# Designing a minibinder for a cyanobacterial peptide-binding protein

The target is a peptide ABC transporter substrate-binding protein from Cyanophyceae, or possibly one domain of it.

Target sequence: MAEEFLSNADANIPPIDPPIDPPADRPKKRDRREAVRIIVVGSDPGITNIVYTLFLKEFAEIYEWSDPLPEPNTGKLMRVVTKYVNLE

The binder is a helical protein of 70 residues.

Starting design: SMAEKAVGALRRFLRGYKGPYAAEIAELANRYAAGEVDDKEFMKEIRSIIKKMEEDDQFAILGELLEALQ

In silico complex, binder last:
Amino acid sequence: MAEEFLSNADANIPPIDPPIDPPADRPKKRDRREAVRIIVVGSDPGITNIVYTLFLKEFAEIYEWSDPLPEPNTGKLMRVVTKYVNLE
Amino acid sequence: SMAEKAVGALRRFLRGYKGPYAAEIAELANRYAAGEVDDKEFMKEIRSIIKKMEEDDQFAILGELLEALQ
């Protein structure tokens, strides 16, 4: 059961009526982006160290990560970041 | 706004900071507060300064920023 749209209700993002035709390959080549989630699991200090390290390496801004959340399989904490990558 | 939160964090960090980049951080915070740089340029400039700092100071300033921007 997807929890769509009620989290934050896209409060900072206006509702979008996608002008949606069925997904067909668009004529624009190489414009497709895929969302990839990176999940870091561990203690709060451990995750925080990784967040700082990735910021210094210019991979992700510190505010792109979620707040700490419980990871259900281990009982440790996690933070999540989404990156968009172009695939060909 | 992100500017108000980030400027507050930088100024809190500066209260205890004795390293060589205090003036540079303060000047950037003032420019950001005044709207003279946008969010993207602010992040570029603050990262450039942080990269030059000692590791303990890097983590201290980043801790203030992370706390403020969550």

The target's site is largely helical, with aromatic and aliphatic side chains (Tyr52, Phe55, Leu56, Ile62, Tyr63) and acidic loop residues (Glu58, Glu61). The starting binder meets it mainly with helices 3 and 4.

All structures and binding outcomes here are computer predictions, not measurements. Each step alters the current lead, and its replacements are carried forward only if it ranks better.

## Step 1: L66W

What does tryptophan do at position 66 in the binder's helix 4?

Result: Predicted affinity is lower. Leu66 packs only against target Ile62, while Trp66 also reaches Thr48, Val51, Tyr52 and Arg79 and hydrogen-bonds to the Ile62 backbone. These added contacts do not explain the drop.

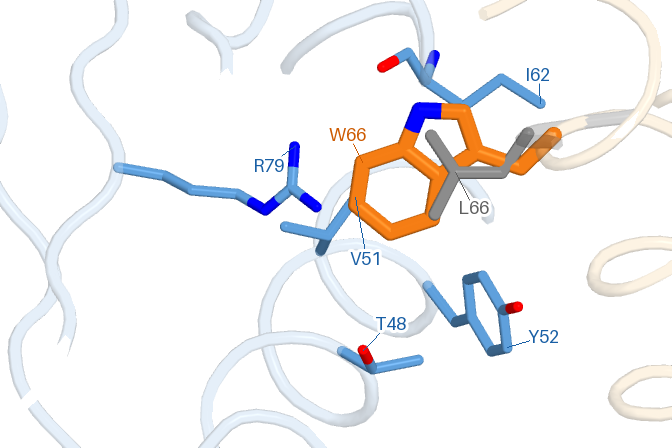
L66W beside target Thr48, Val51, Tyr52, Ile62 and Arg79, with the old side chain gray, the new one orange and target residues blue. Each close-up shows one of several predicted models, with close polar atoms joined by dashes; the text counts only contacts that most of the models share.

## Step 2: R47Q and L62S

How do smaller, neutral polar residues fare in helices 3 and 4?

Result: The design ranks far worse, and the model cannot place it reliably. In the lead, binder Arg47 forms a salt bridge with target Glu61, hydrogen-bonds to the Phe55 backbone and lies against Phe55 and Glu58. Binder Leu62 covers target Tyr52, Phe55 and Leu56. Losing either the charge or the hydrophobic cover could be responsible.

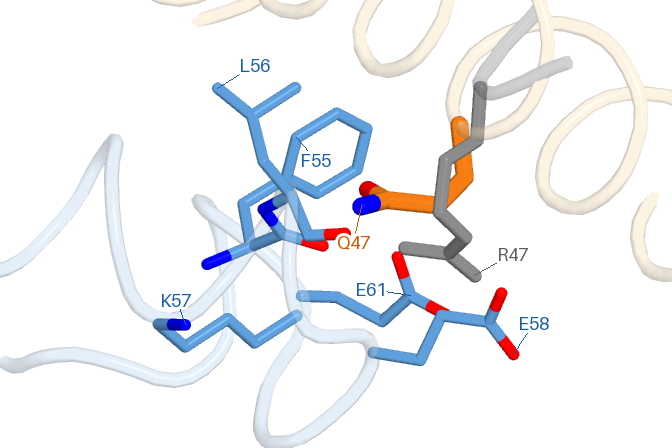
R47Q near target Phe55, Glu58 and Glu61, laid onto the earlier pose.

## Step 3: F59R and L62R

What happens with two arginines in helix 4?

Result: By the model, the design is far less likely to bind, and its position is uncertain. Binder Phe59 and Leu62 both rest on target Tyr52 in the lead. A charge on the hydrophobic patch beneath Leu62 is plausibly costly, though the replacements are not separated.

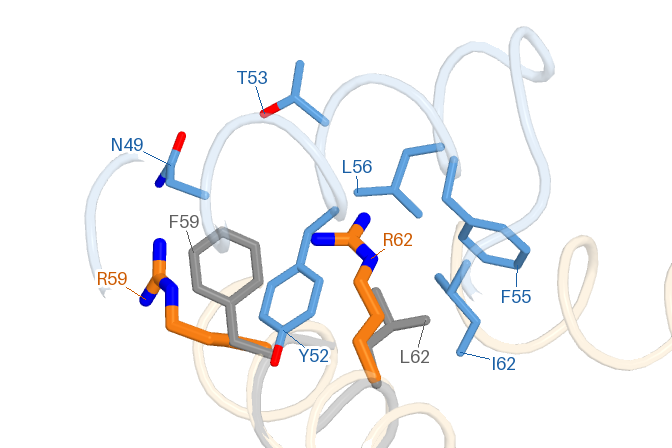
L62R and F59R near target Tyr52, Phe55 and Leu56, laid onto the earlier pose.

## Step 4: M43W

How does tryptophan compare with methionine in helix 3?

Result: The modelled interface improves, and this becomes the current lead. Binder Met43 touches target Phe55, Glu61 and Tyr63. Trp43 keeps both aromatic partners and trades Glu61 for Ile62. Its broad, rigid ring probably suits this hydrophobic surface better than a flexible chain does.

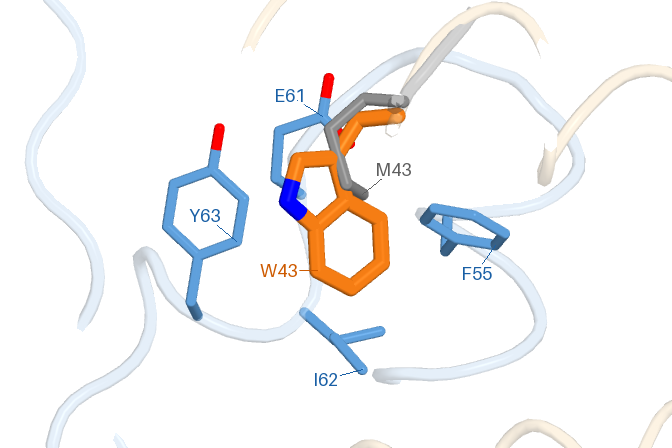
M43W with target Phe55, Glu61, Ile62 and Tyr63.

## Step 5: L65V and L66Q

What follows from swapping neighboring helix 4 leucines for valine and glutamine?

Result: The design ranks worse. Val65 loses the faint contact Leu65 has with target Ile62, and Gln66 leaves Ile62 to lie on Tyr52 and hydrogen-bond to Arg79. Binder Trp43 also loses target Phe55 and Ile62, and binder Gln70 loses its hydrogen bond to Arg79. These losses may outweigh the new contacts.

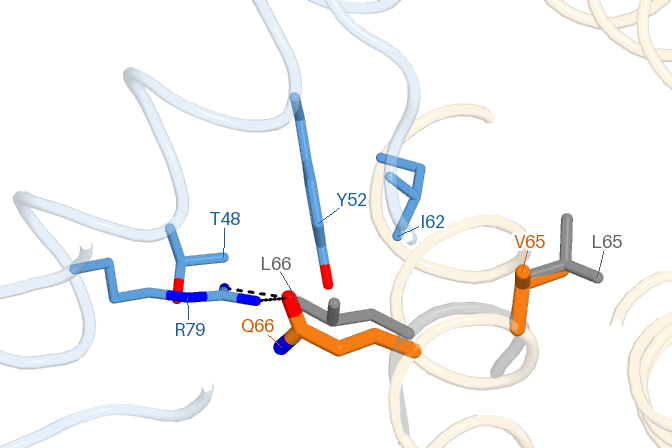
L66Q and L65V with target Thr48, Tyr52, Ile62 and Arg79.

## Step 6: L62H

Can histidine stand in for the binder's Leu62?

Result: Predicted affinity is much lower. Leucine sits on target Tyr52 and Phe55, whereas histidine only grazes Leu56. The binder shifts, and its Met2, Lys51 and Phe59 lose contacts. A polar ring seems poorly matched to this patch.

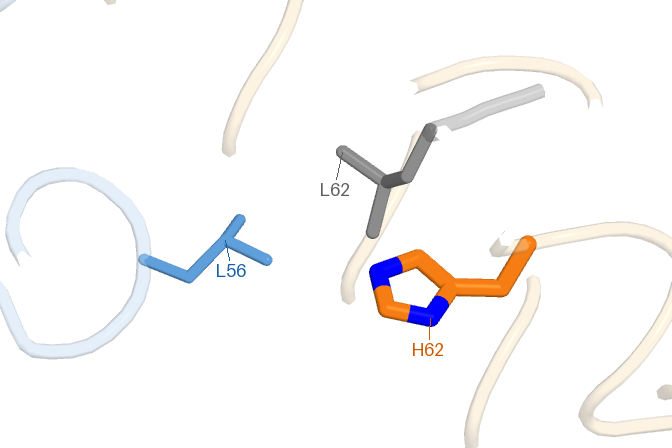
L62H near target Leu56, with the old binder laid onto the new pose.

## Step 7: L65F

What does a larger hydrophobic residue do at position 65 of helix 4?

Result: The modelled interface deteriorates. Like leucine, Phe65 only brushes target Ile62. Binder Trp43 loses its contact with Ile62, and binder Gln70 its bond to target Arg79, so the ring may disturb its neighbors while adding little.

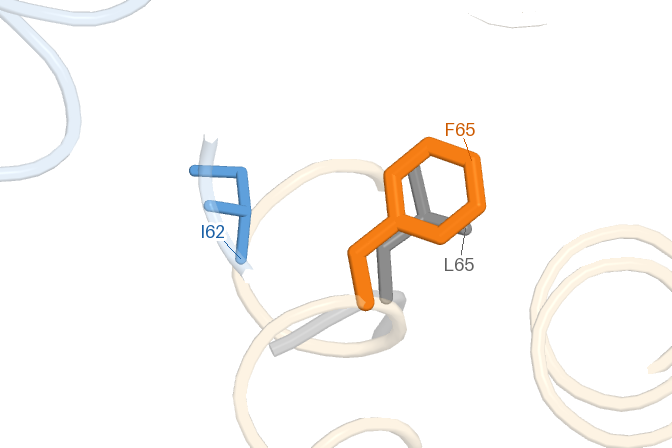
L65F beside target Ile62.

## Step 8: L62F

How does phenylalanine fare at binder position 62?

Result: The design ranks far worse. Phe62 keeps target Tyr52 and Phe55 and adds Thr48, Val51 and Ile62, but the backbone hydrogen bond from binder Gly63 to Tyr52 disappears. Since both replacement and original are hydrophobic, leucine's size and shape probably matter too.

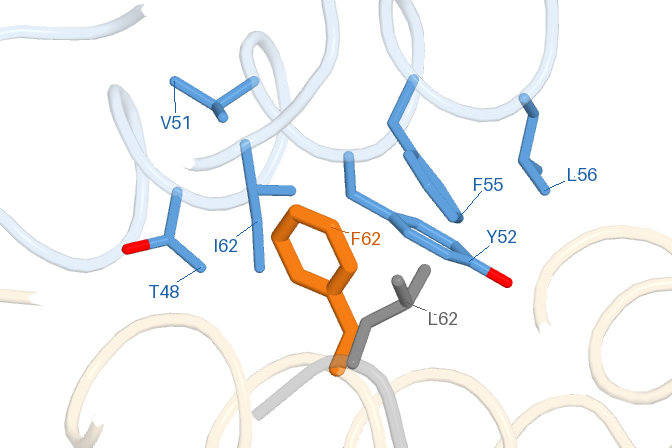
L62F among target Thr48, Val51, Tyr52, Phe55 and Ile62.

## Step 9: F59R and L66W

What happens when these two helix 4 replacements are combined?

Result: Predicted affinity is higher, and both enter the current lead. Arg59 gives up phenylalanine's packing on target Tyr52, only skimming it and Asn49. Trp66 extends from target Ile62 to Val51, Tyr52 and Arg79.

L66W alone ranked worse in step 1, so context matters. Removing Phe59 may make room around Tyr52, or binder Trp43 may alter the fit. Neither replacement can take sole credit.

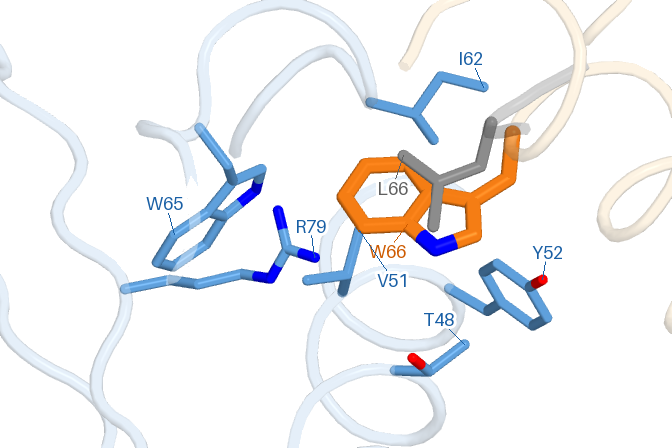
L66W with target Val51, Tyr52, Ile62 and Arg79.

## Step 10: R47F and G63M

How do hydrophobic side chains fare at these helix 3 and helix 4 positions?

Result: The design is much less likely to bind, by the model, which finds no convincing placement. Phenylalanine cannot reproduce binder Arg47's salt bridge to target Glu61 or its hydrogen bond to the Phe55 backbone. Methionine also adds bulk where binder Gly63 lies near target Tyr52, so either could contribute.

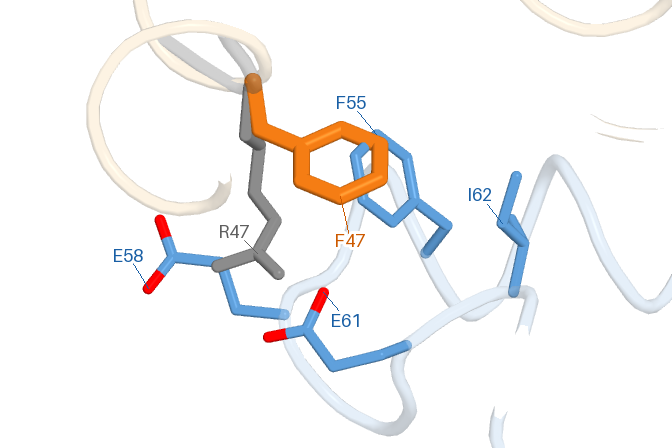
R47F near target Phe55, Glu58 and Glu61, laid onto the earlier pose.

## Step 11: K51R and G63N

What do arginine in helix 3 and asparagine in helix 4 change?

Result: The ranking is essentially unchanged, and the lead stays. Arg51 exchanges lysine's salt bridge with target Glu58 for a hydrogen bond to the Leu56 backbone. Asn63 hydrogen-bonds to target Tyr52, which glycine hardly contacts. Gains and losses may cancel.

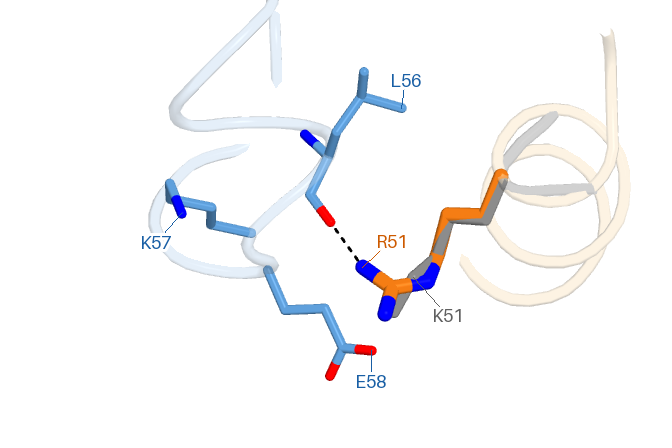
K51R near target Leu56, Lys57 and Glu58.

## Step 12: M2W and K51M

What comes of tryptophan in helix 1 with methionine in helix 3?

Result: The modelled interface deteriorates sharply. Trp2 rests on target Tyr63 as methionine does, while Met51 drops the Glu58 salt bridge and makes only glancing contacts. Binder Leu62, Leu69 and Gln70 lose target Leu56, Ile62 and Arg79, respectively. Despite some gains elsewhere, this suggests a wider disturbance that cannot be assigned to either replacement.

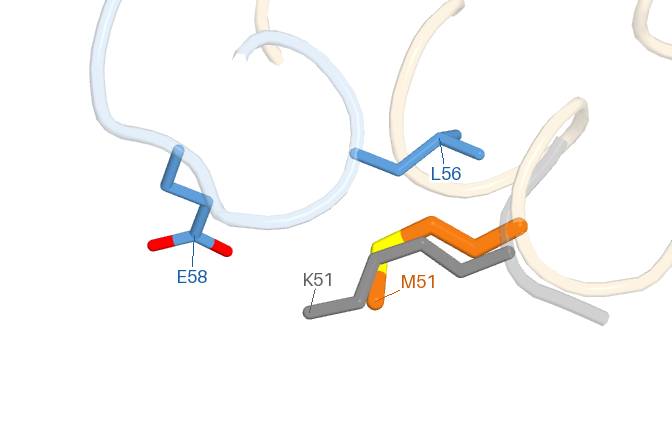
K51M near target Leu56 and Glu58.

## Step 13: Q58E

What does a negative charge do at position 58 in helix 4?

Result: Predicted affinity is lower. The new glutamate lies more closely against target Leu56 than glutamine does, while binder Leu62 loses that partner and binder Leu69 and Gln70 also lose contacts. An acid may be a poor substitute for leucine against this nonpolar side chain.

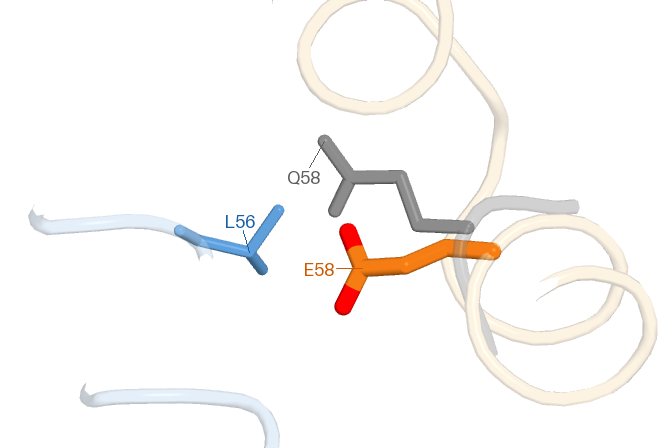
Q58E beside target Leu56.

## Step 14: K51L

How does leucine compare with the binder's Lys51 in helix 3?

Result: Predicted affinity stays about level, and the lead keeps lysine. The salt bridge to target Glu58 goes, while binder Leu51 and Ile50 settle against target Leu56. The bridge appears dispensable, at least when packing replaces it.

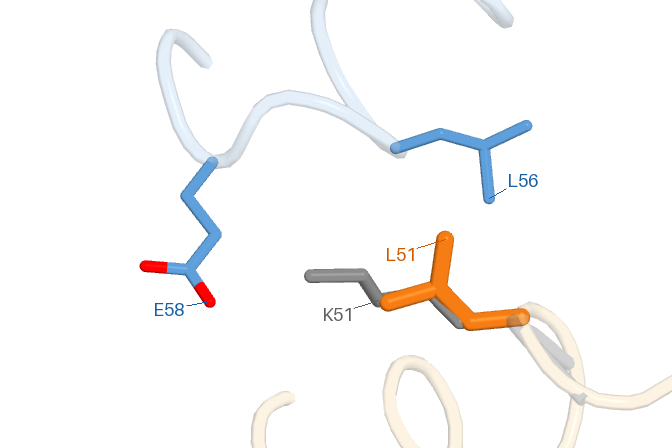
K51L with target Leu56 and Glu58.

## Step 15: R47I and R59K

What if the arginines at 47 in helix 3 and 59 in helix 4 become isoleucine and lysine?

Result: The design ranks far worse, with no dependable binding position. Lys59 preserves the charge of a residue with little target contact. Ile47 cannot make arginine's polar bonds to target Glu61 and Phe55, so it is the likelier cause.

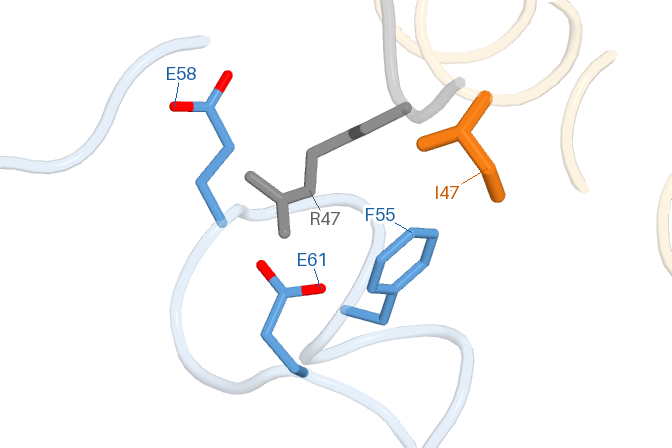
R47I near target Phe55, Glu58 and Glu61.

## Step 16: W43D and L62K

How does the design respond to charges at these helix 3 and helix 4 positions?

Result: By the model, binding is far less likely, and no arrangement is trustworthy. In the lead, binder Trp43 and Leu62 together cover target Tyr52, Phe55, Leu56, Ile62 and Tyr63. Charged groups would have to shed water to sit on this surface, probably with little in return.

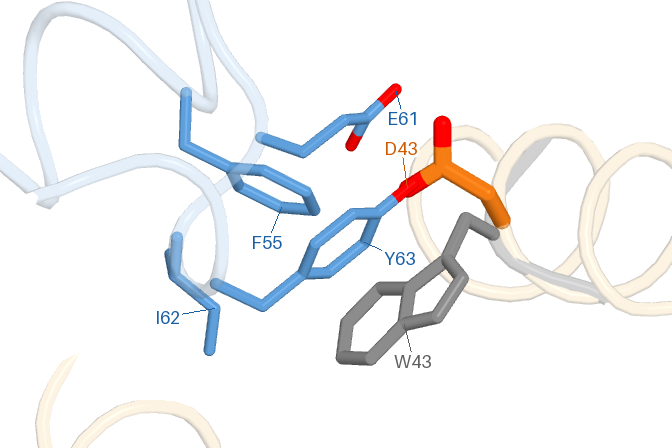
W43D near target Phe55, Glu61, Ile62 and Tyr63, laid onto the earlier pose.

## Step 17: G63K and W66L

What happens in helix 4 when position 63 gains lysine and 66 returns to leucine?

Result: The modelled interface deteriorates. Lys63 makes a backbone hydrogen bond to target Tyr52, but Leu66 keeps only Ile62, giving up Val51, Tyr52 and Arg79. This fits a useful role for Trp66 in this lead, although the lysine may share the cost.

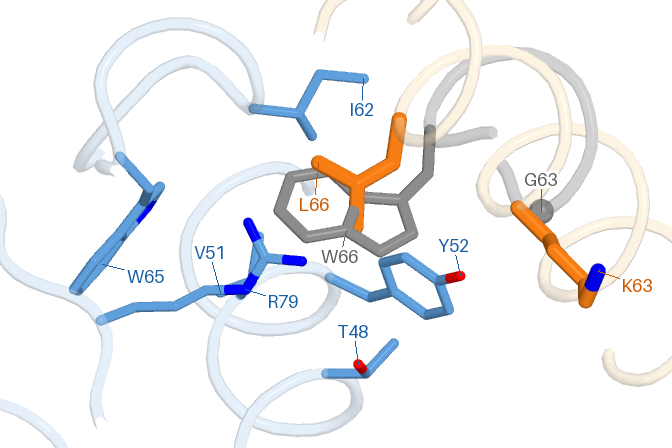
W66L and G63K with target Val51, Tyr52, Ile62 and Arg79.

## Step 18: R59H

What does histidine do at position 59 in helix 4?

Result: The design ranks about the same, so arginine stays. His59 packs against target Tyr52, which Arg59 only skims. Neither that packing nor arginine's full charge seems decisive.

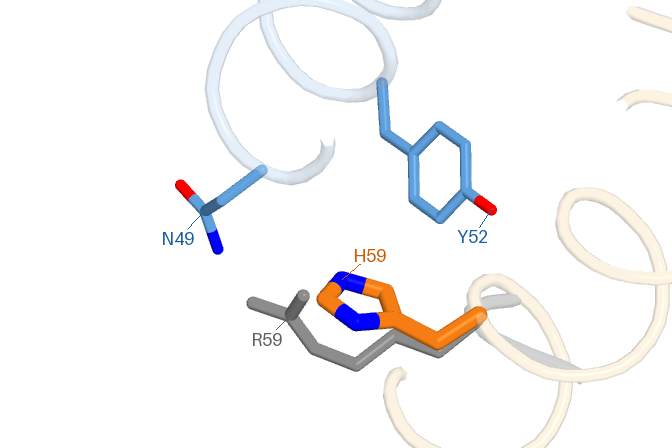
R59H near target Asn49 and Tyr52.

## Step 19: I50F and K51G

How do adjacent phenylalanine and glycine fare in helix 3?

Result: Predicted affinity is far lower, and the binder's placement is unresolved. In the lead, binder Ile50 lightly touches target Phe55 and Leu56, and binder Lys51 pairs with target Glu58. Step 14 argues against the lost salt bridge as the whole explanation. The ring may crowd the interface, or glycine may weaken the helix.

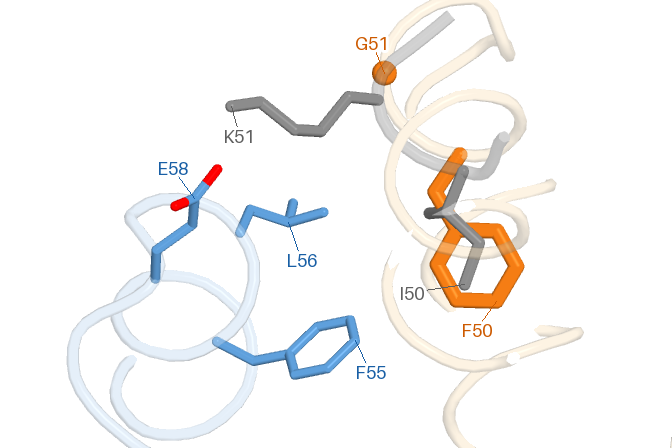
I50F and K51G near target Phe55, Leu56 and Glu58.

## The final design

The best design comes from step 9. It carries M43W, F59R and L66W and ranks far better than the start, with a confidently predicted interface.

Final sequence: SMAEKAVGALRRFLRGYKGPYAAEIAELANRYAAGEVDDKEFWKEIRSIIKKMEEDDQRAILGELWEALQ

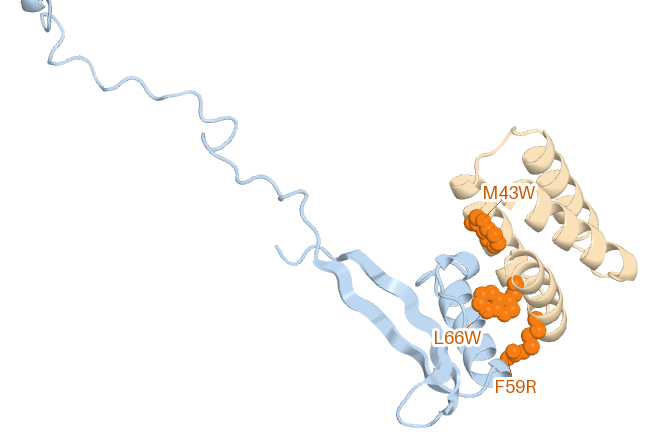
The final complex, with the target pale blue, the binder pale orange and side chains that differ from the start as orange spheres.

## What this target wants from a binder

The predictions favor a hydrophobic center with carefully matched shapes. Binder position 62 suits leucine against target Tyr52, Phe55 and Leu56; even phenylalanine ranks far worse. Position 43 suits tryptophan across target Phe55, Ile62 and Tyr63. Tryptophan at 66 covers target Val51, Tyr52, Ile62 and Arg79, but is favored only in a design that also has Trp43 and has replaced Phe59.

Arginine at binder position 47 appears to anchor the edge through target Glu61 and the Phe55 backbone. Every design without it ranks far worse, though each has a second replacement. Binder Met2, Leu69 and Gln70 complete the interface at target Tyr63, Ile62 and Arg79, respectively. Position 51 tolerates lysine or leucine, and 59 arginine or histidine.

The predictions argue against polar or charged residues in the hydrophobic center, phenylalanine at binder position 65 and glutamate at 58. Extra contacts alone are a poor guide, because a larger side chain can touch more of this target and still lower predicted affinity.